Substitutions in a minibinder against a cysteine-rich secretory protein

The target was a cysteine-rich secretory protein family protein from Chloroflexota.

Target sequence: MPAAVSQPREFVSVEDRAVELLAAMNAARAQAGLEPLTWDSDLAAVALARAGDLIEHDYFDHYGPDGRSAFSELAARGIRYGLAGENLARNNYAEAKTVQAAFQGLMGSPGHRANILEPRFSRVGVAAVRAGRVWLYVTIFTD

Starting binder sequence: MSKEENKKYLKEAKEEFKKFREKALPLLSEEKRKEFLKDVEELEKKGLTNFEEYARRANRIMYKISKDDPELMDLRMGRMPPYRR

In silico complex, binder last:
């Protein structure tokens, strides 16, 4: 039985941009009187897996074509939490501007801003990937 | 999600989608503009009251017209509602 072969789309993880986005979020949290989010390498791995899935299957949504999500990825990895959330952003700005653009867009959206400023969240993982001219940011939050 | 949270997030999603429409409309070709407005009309006619369903459909409309357009690439998804274990 022949199998359909899907070639992975090429992308590069750029950790410096992920760290930069986290720093922006924590500055906003500080201005709101909140504790900073702490980088969690397991959540960063979930974020990267999500970013790869978005690119490979050409969608931009919290749920993939077969129902995969941040929640299913957290569960598959045995990551425990009382509360979790996900923010997604994409743009095609130059590398020097892409994080500022993503951060400003997320804060300008009440729903995304609500995740960034959620007092119950304490842990975070960010993936910043580039595919061609597109920058994609996935942020996974938990308590 | 409580009824209050759903109503709040739905309102926010609709406002966010409206802002995207205002940005996108002047940048679209006539053909893409007609397609986009038709998709928007179809979505709004559904009268959806569930935030997640509205946001998912609105995001798909936005993605369809922006994914390969350099001036519209700045697409952001709505918030995934917090999940309690």
């Amino acid at each position: 039985m022949p199998a359909a072969v899907s070639q992975p789309r090429e992308f590069v993880s750029v950790e410096d941009r992920a760290v930069e986005l986290l720093a922006a979020m924590n500055a906003a949290r500080a201005q709101a009187g909140l504790e900073p989010l702490t980088w969690d390498s397991d959540l960063a791995a979930v974020a990267l897996a999500r970013a790869g899935d978005l690119i490979e299957h050409d969608y931009f949504d919290h749920y993939g074509p077969d129902g995969r999500s941040a929640f299913s990825e957290l569960a598959a990895r045995g990551i425990r939490y009382g509360l979790a959330g996900e923010n997604l952003a994409r743009n095609n700005y130059a590398e020097a501007k892409t994080v500022q653009a993503a951060f400003q867009g997320l804060m300008g959206s009440p729903g995304h801003r609500a995740n960034i400023l959620e007092p119950r969240f304490s842990r975070v993982g960010v993936a910043a990937v580039r595919a061609g001219r597109v920058w994609l940011y996935v942020t996974i939050f938990t308590d | 999600m409580s009824k209050e949270e759903n109503k709040k997030y739905l309102k926010e999603a609709k406002e966010e989608f409206k802002k995207f429409r205002e940005k996108a409309l002047p940048l679209l070709s006539e053909e893409k503009r007609k397609e986009f407005l038709k998709d928007v009309e179809e979505l709004e006619k559904k009268g959806l009251t569930n935030f997640e369903e509205y946001a998912r459909r609105a995001n798909r409309i936005m993605y369809k017209i922006s994914k390969d357009d350099p001036e519209l690439m700045d697409l952001r998804m709505g918030r995934m509602p917090p999940y309690r274990r």

Every structure and binding outcome described here was predicted by computation rather than measured.

After Gly78Glu in the binder, predicted binding was about the same as for the starting design, which remained the baseline. In the binder's C-terminal loop, the backbone of Gly78 had hydrogen-bonded to target His62 and His112. Glutamate kept the His112 bond, lay against target Phe60 and Leu88, and paired backbones with Leu88. Binder Leu75 lost its contacts, however, so gains and losses may have cancelled.

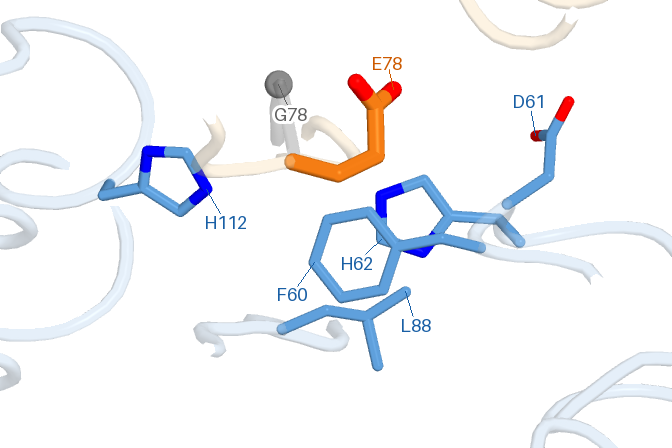
Gly78Glu, with the old side chain gray, the new one orange, and target Phe60, Asp61, His62, Leu88 and His112 blue. The close-ups each come from a single predicted structure, whose polar contacts are dashed; only those that persist from model to model count as bonds in the text.

With Glu16Gln, Arg60Asn and Met80Trp in the binder, predicted binding fell. Glu16 in helix 1 had hydrogen-bonded to target Ser109, Arg60 in helix 3 had formed a salt bridge with target Asp61, and loop residue Met80 had nestled against target His62, Tyr63 and Phe71. The variant could not be placed reliably. The lost charge or the bulky indole could have been responsible, but neither was tested alone.

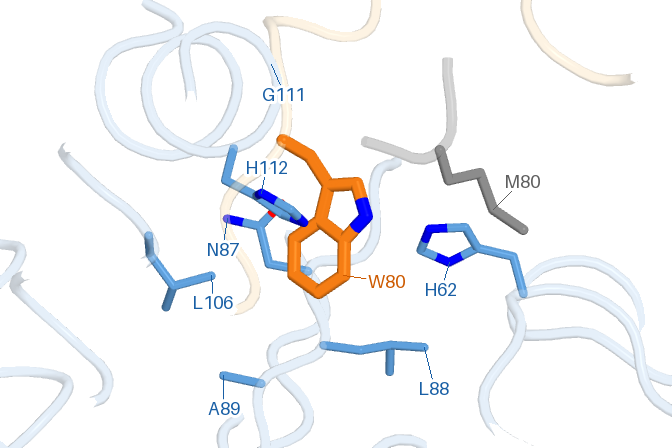
Met80Trp laid onto the baseline pose, near target His62, Leu88 and His112.

Met73Lys in the binder loop produced far looser predicted binding than the baseline. Methionine had rested against target Arg90, Asn91, Asn92 and Val134, whereas the lysine variant had no dependable pose. A positive charge was probably unwelcome between an arginine and a nonpolar valine.

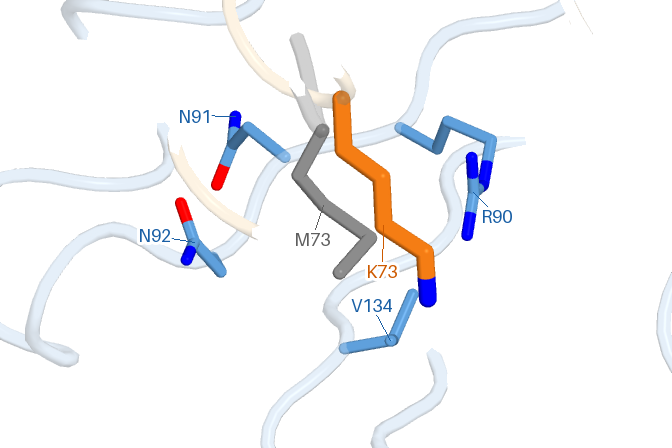
Met73Lys laid onto the baseline pose, beside target Arg90, Asn91, Asn92 and Val134.

Modeling suggested that, upon Asn59Asp, Pro70Glu and Met77Tyr, the binder lost affinity. Asn59 in helix 3 had only grazed target Phe60. In the loop, the Pro70 backbone had bonded to target Asn92, and Met77 had fitted against target Phe60, Asp61, His62 and Leu88. No clear arrangement emerged to show whether the rigid tyrosine, the added acids or the loss of proline mattered most.

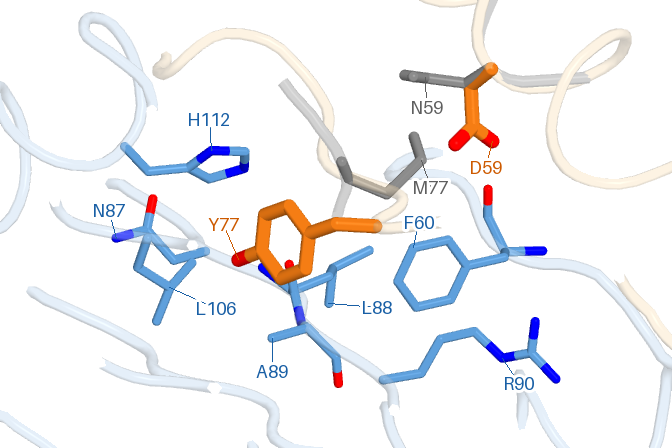
Met77Tyr and Asn59Asp on the baseline pose, with target Phe60, Leu88, Arg90 and His112.

The Ser66Gln variant was expected to bind less avidly than the baseline. Ser66, in binder helix 3, had only brushed target Arg90, and the new complex was uncertain. So slight a contact did not explain the loss, although room for a longer side chain may have been limited.

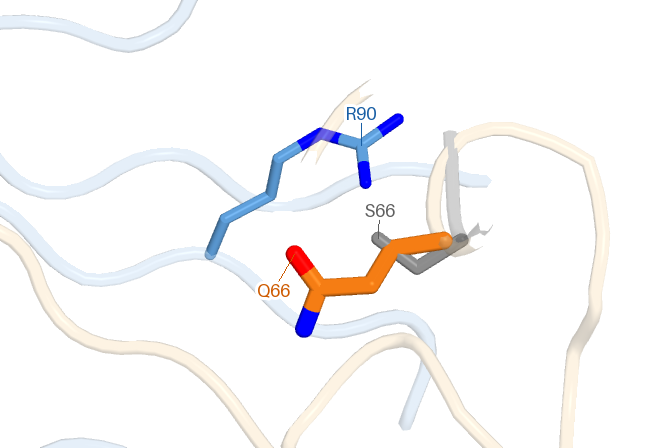
Ser66Gln beside target Arg90.

After Tyr63Trp, Leu75Ile and Arg85Leu in the binder, predicted binding was reduced, with no trustworthy pose. Binder Tyr63 in helix 3 had hydrogen-bonded to target Asp58 and, with loop residue Leu75, covered target Phe60 and Arg90. The terminal Arg85 had leaned on target Tyr81, close to the like charge of target Arg80. Any relief from that repulsion was apparently outweighed, perhaps by the altered shapes at 63 and 75.

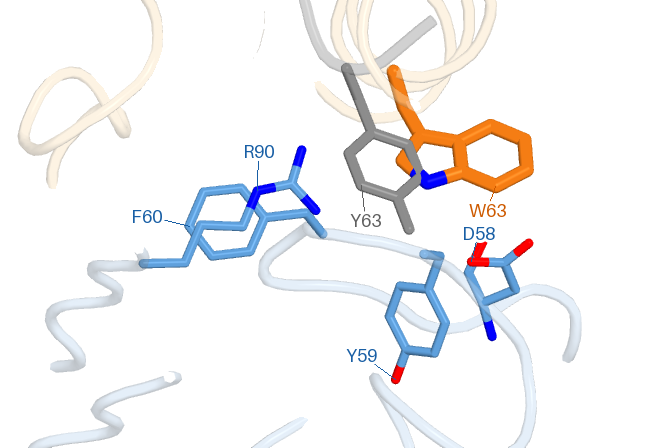
Binder Tyr63Trp among target Asp58, Tyr59, Phe60 and Arg90.

With Leu75Tyr in the binder loop, modeled binding dropped. Leucine had contacted target Phe60 and Arg90 while its backbone paired with that of Arg90. The variant found no convincing placement, possibly because a larger, polar-tipped ring could not fit where the two backbones met.

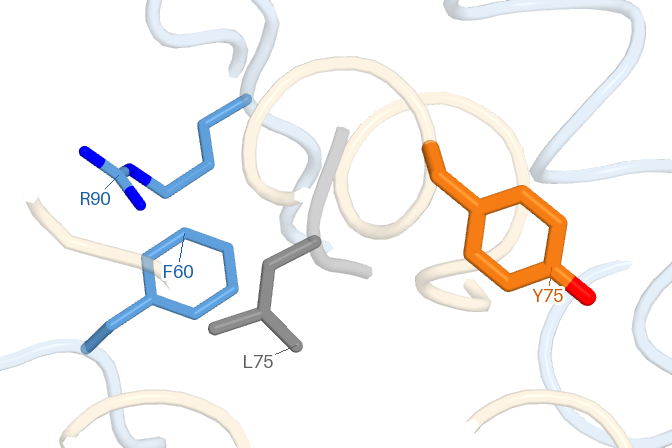
Leu75Tyr superimposed on the baseline pose, with target Phe60 and Arg90.

Lys67Ile in binder helix 3 gave much looser predicted binding than the baseline. Lysine had made a salt bridge with target Asp58 and a backbone hydrogen bond to target Arg90. The variant's position was unresolved, but isoleucine cannot pair with a carboxylate, which suggested that the salt bridge was an important anchor.

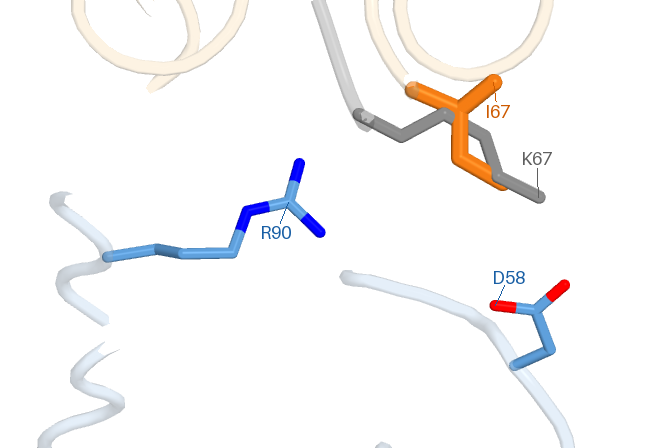
Lys67Ile near target Asp58 and Arg90.

Modeling indicated that, upon Ser66Arg, the binder lost much of its affinity and had no reliable pose. This helix 3 site at the edge of target Arg90 had now rejected two longer side chains. Crowding could have explained both, with repulsion between arginines perhaps making this loss the larger.

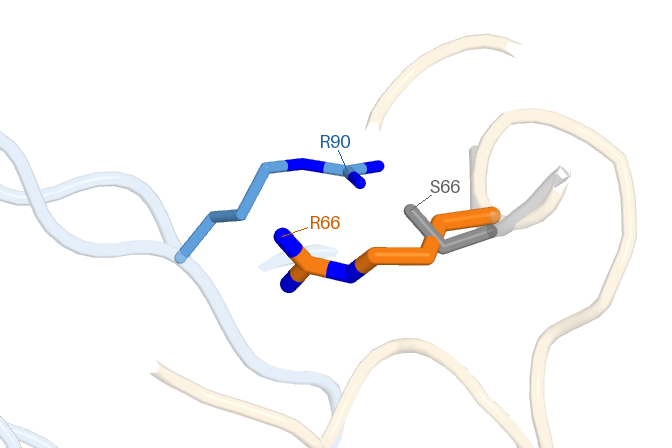
Ser66Arg laid onto the baseline pose, next to target Arg90.

The Arg79Leu variant was expected to bind about as well as the baseline. In the binder loop, Arg79 had touched target Gly111, Ala114 and Asn115 and hydrogen-bonded to the last, while leucine made no lasting contact. The binder shifted, losing its Leu75 contacts but gaining others with target Phe60, Gly105 and Ser109, which may have compensated.

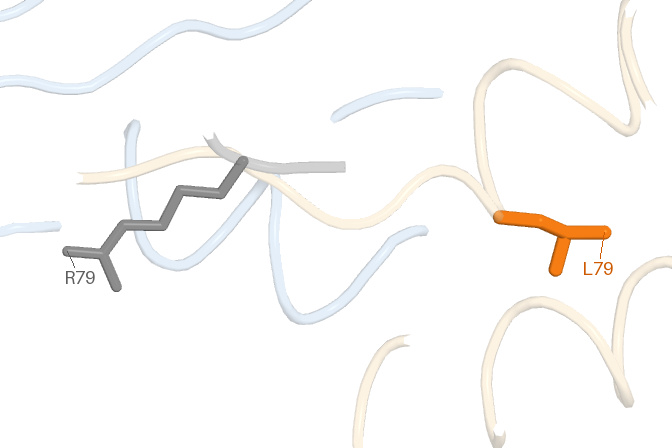
Arg79Leu with the old binder laid onto the new pose and no target residue close enough to draw.

After Glu16Lys, Met80Leu and Arg84Ile in the binder, predicted binding was sharply reduced. The substitutions reversed the charge facing target Ser109, put a branched side chain where methionine had met three aromatic target residues, and removed a positive charge near target Leu83 and Arg120. Without a credible pose or single substitutions, their effects could not be separated.

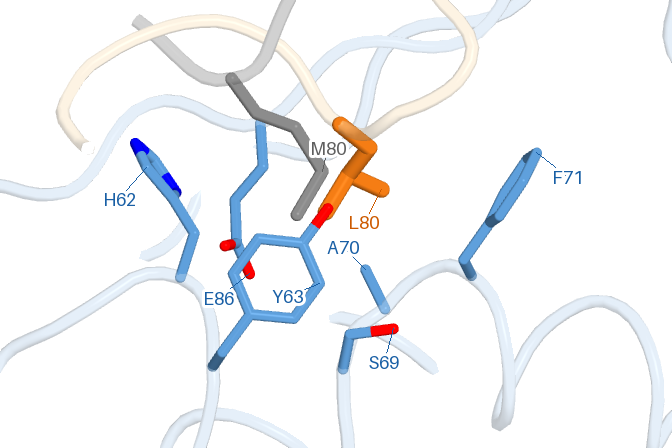
Met80Leu with target His62, Tyr63, Phe71 and Glu86.

With Tyr63Asn in binder helix 3, computed binding fell and the placement became uncertain. The tyrosine had spread across target Asp58, Tyr59, Phe60 and Arg90. Asparagine can also form hydrogen bonds, but it probably lacked both the reach to Asp58 and the ring's broad packing surface.

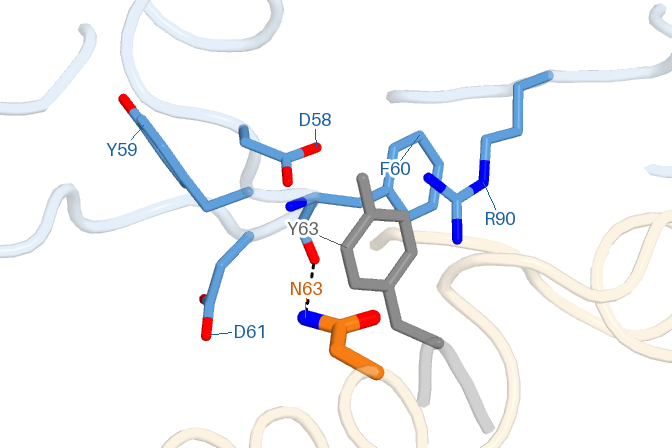
Binder Tyr63Asn with target Asp58, Tyr59, Phe60 and Arg90.

Arg56Asp, Asp74His and Arg76Trp in the binder together produced looser predicted binding than the baseline. Arg56 in helix 3 had lightly touched target Asp61. In the loop, Asp74 had contacted target Asn91, and Arg76 had bonded to the backbone of target Gly105. An acid near Asp61 or a bulky ring in the loop might have hurt, but there was no firm pose to settle the matter.

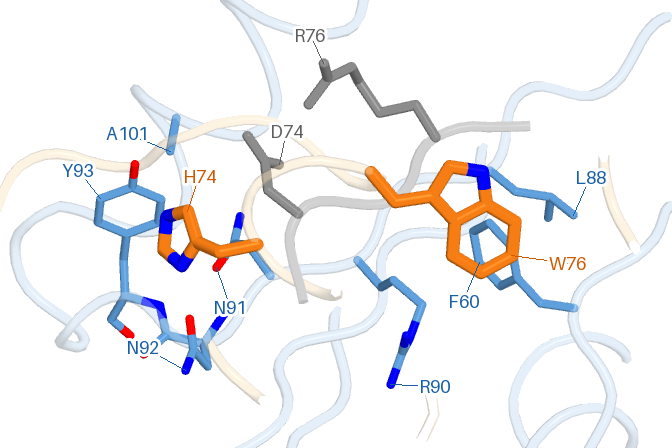
Arg76Trp and Asp74His on the baseline pose, near target Phe60, Leu88, Arg90 and Asn91.

Modeling suggested that, upon Glu52Arg, Met77Ala and Tyr83Arg, the binder gained affinity, and this variant became the baseline. In helix 3, Glu52 had made no stable contact, whereas arginine reached target Tyr63. Loop residue Ala77 still touched target Phe60, His62 and Leu88, though it gave up the Asp61 contact and the backbone pairing with Leu88. Further along, Arg83 kept the tyrosine's contact with target Phe71 and its backbone pairing with target Ala84, and exchanged packing against target Tyr81 for a hydrogen bond to target Tyr63. Engaging that tyrosine from two positions may have helped, but no single substitution could be credited.

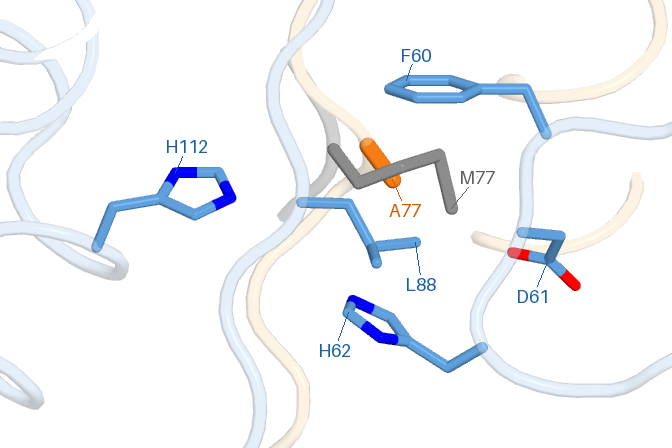
Met77Ala among target Phe60, Asp61, His62, Leu88 and His112.

The Arg79Lys variant was expected to bind less avidly than this new baseline. Binder Arg79 had hydrogen-bonded to target Asn115 and the backbone of target Gly111, while lysine merely rested against Gly111. It seemed to keep the cost of a long, charged side chain without the bonds that repaid it.

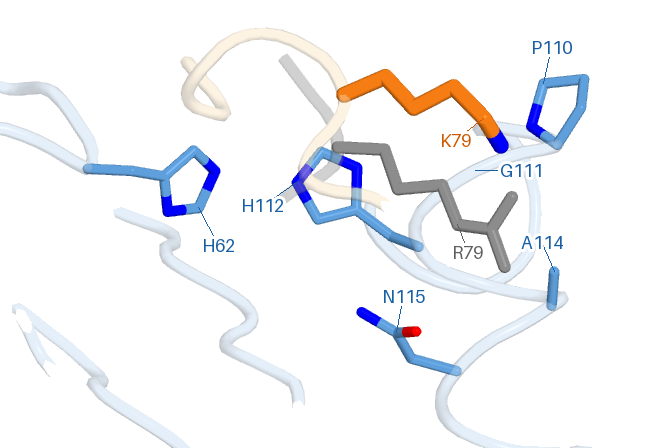
Arg79Lys near target Gly111, His112, Ala114 and Asn115.

After Arg52Glu, Met80Val and Arg83Pro in the binder, predicted binding was greatly reduced, with no well-defined pose. Both arginines that met target Tyr63 were gone, and valine offered less reach toward target His62, Tyr63 and Phe71. Proline, which lacks an amide hydrogen, may also have disrupted the backbone pairing with target Ala84. Any of these could have contributed.

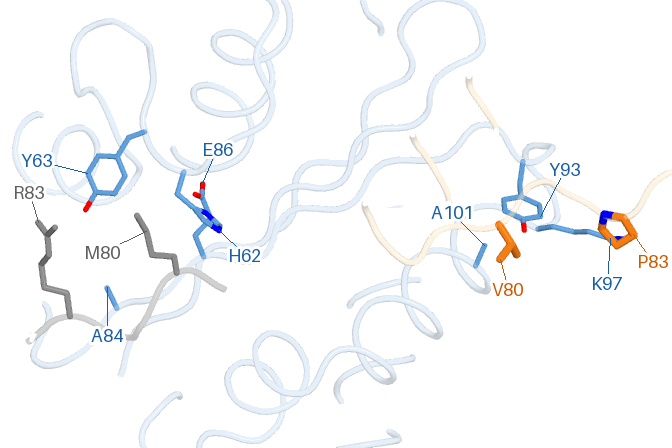
Met80Val and Arg83Pro on the baseline pose, with target His62, Tyr63, Ala84 and Glu86.

With Gly78Asp in the binder loop, predicted binding stayed about level, and the baseline was kept. Glycine's backbone bond to target His62 disappeared, and aspartate found no steady partner. The binder moved, its Leu75 letting go while its Met73 picked up target Arg90 and Asn91 and its Arg76 met target Phe60. As with glutamate, an acid here seemed only to redistribute contacts.

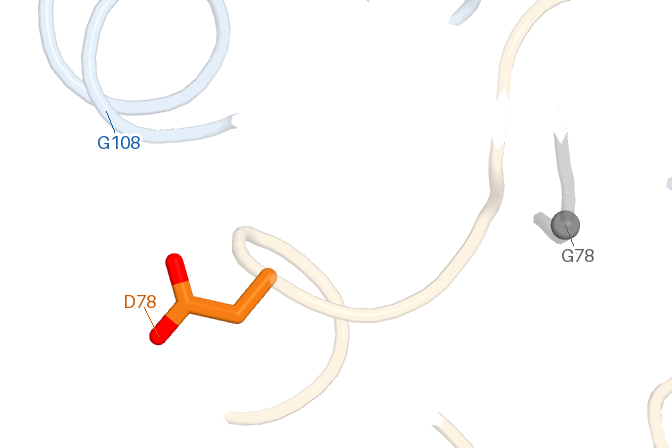
Gly78Asp near target Gly108, with the old binder laid onto the new pose.

Arg79Ala in the binder loop produced far tighter predicted binding than the baseline and was adopted. Alanine gave up arginine's two hydrogen bonds and sat against target Gly111 and His112. Binder Ala77 regained its backbone pairing with target Leu88, and Glu12 in binder helix 1 bonded to the backbone of target Gly111, although some contacts with target Asp61 and His62 were lost. Lysine had been worse, and leucine neutral in the starting design, so small size probably mattered more than removing the charge. A methyl group may have let the loop settle closer to the target helix.

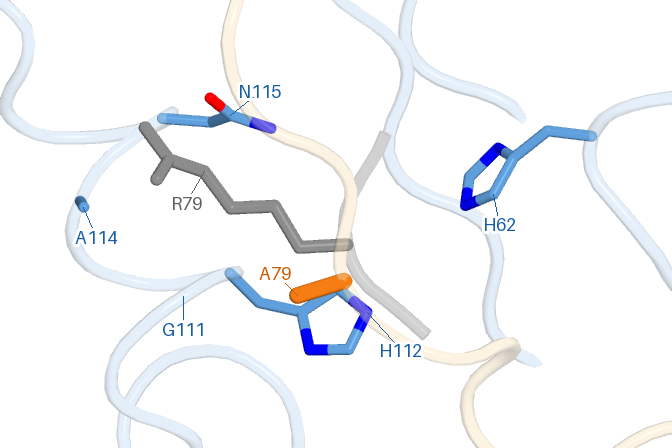
Arg79Ala with target His62, Gly111, His112 and Asn115.

The best design overall carried Glu52Arg, Met77Ala, Arg79Ala and Tyr83Arg. Its interface was modeled with confidence, and it was predicted to bind far better than the starting design.

Final binder sequence: MSKEENKKYLKEAKEEFKKFREKALPLLSEEKRKEFLKDVEELEKKGLTNFREYARRANRIMYKISKDDPELMDLRAGAMPPRRR

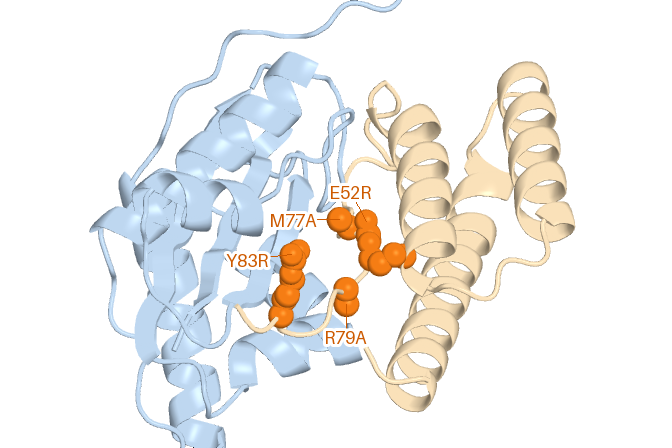
The whole final complex, with the target pale blue, the binder pale orange and the side chains that differ from the start as orange spheres.

The predictions favored a binder that held this target through helix 3 and the long loop after it. On the helix, they favored tyrosine at 63 and lysine at 67, both engaging target Asp58, and a small serine at 66 beside target Arg90. In the loop, they favored methionine at 73, leucine at 75 and, most clearly, alanine at 79, with the backbone at 75, 77, 83 and 85 pairing with the target's. Arginines at 52 and 83 with alanine at 77 were supported only as a group, and in the final model binder Arg52 also formed a salt bridge with target Asp61. Methionine at 80 appeared to suit the target's aromatic patch, though it was never replaced alone.

The predictions disfavored long side chains at binder position 66, lysine at 73 or 79, tyrosine at 75, a short polar residue at 63 and a nonpolar replacement for the charge at 67. Acids at 78 brought no predicted gain.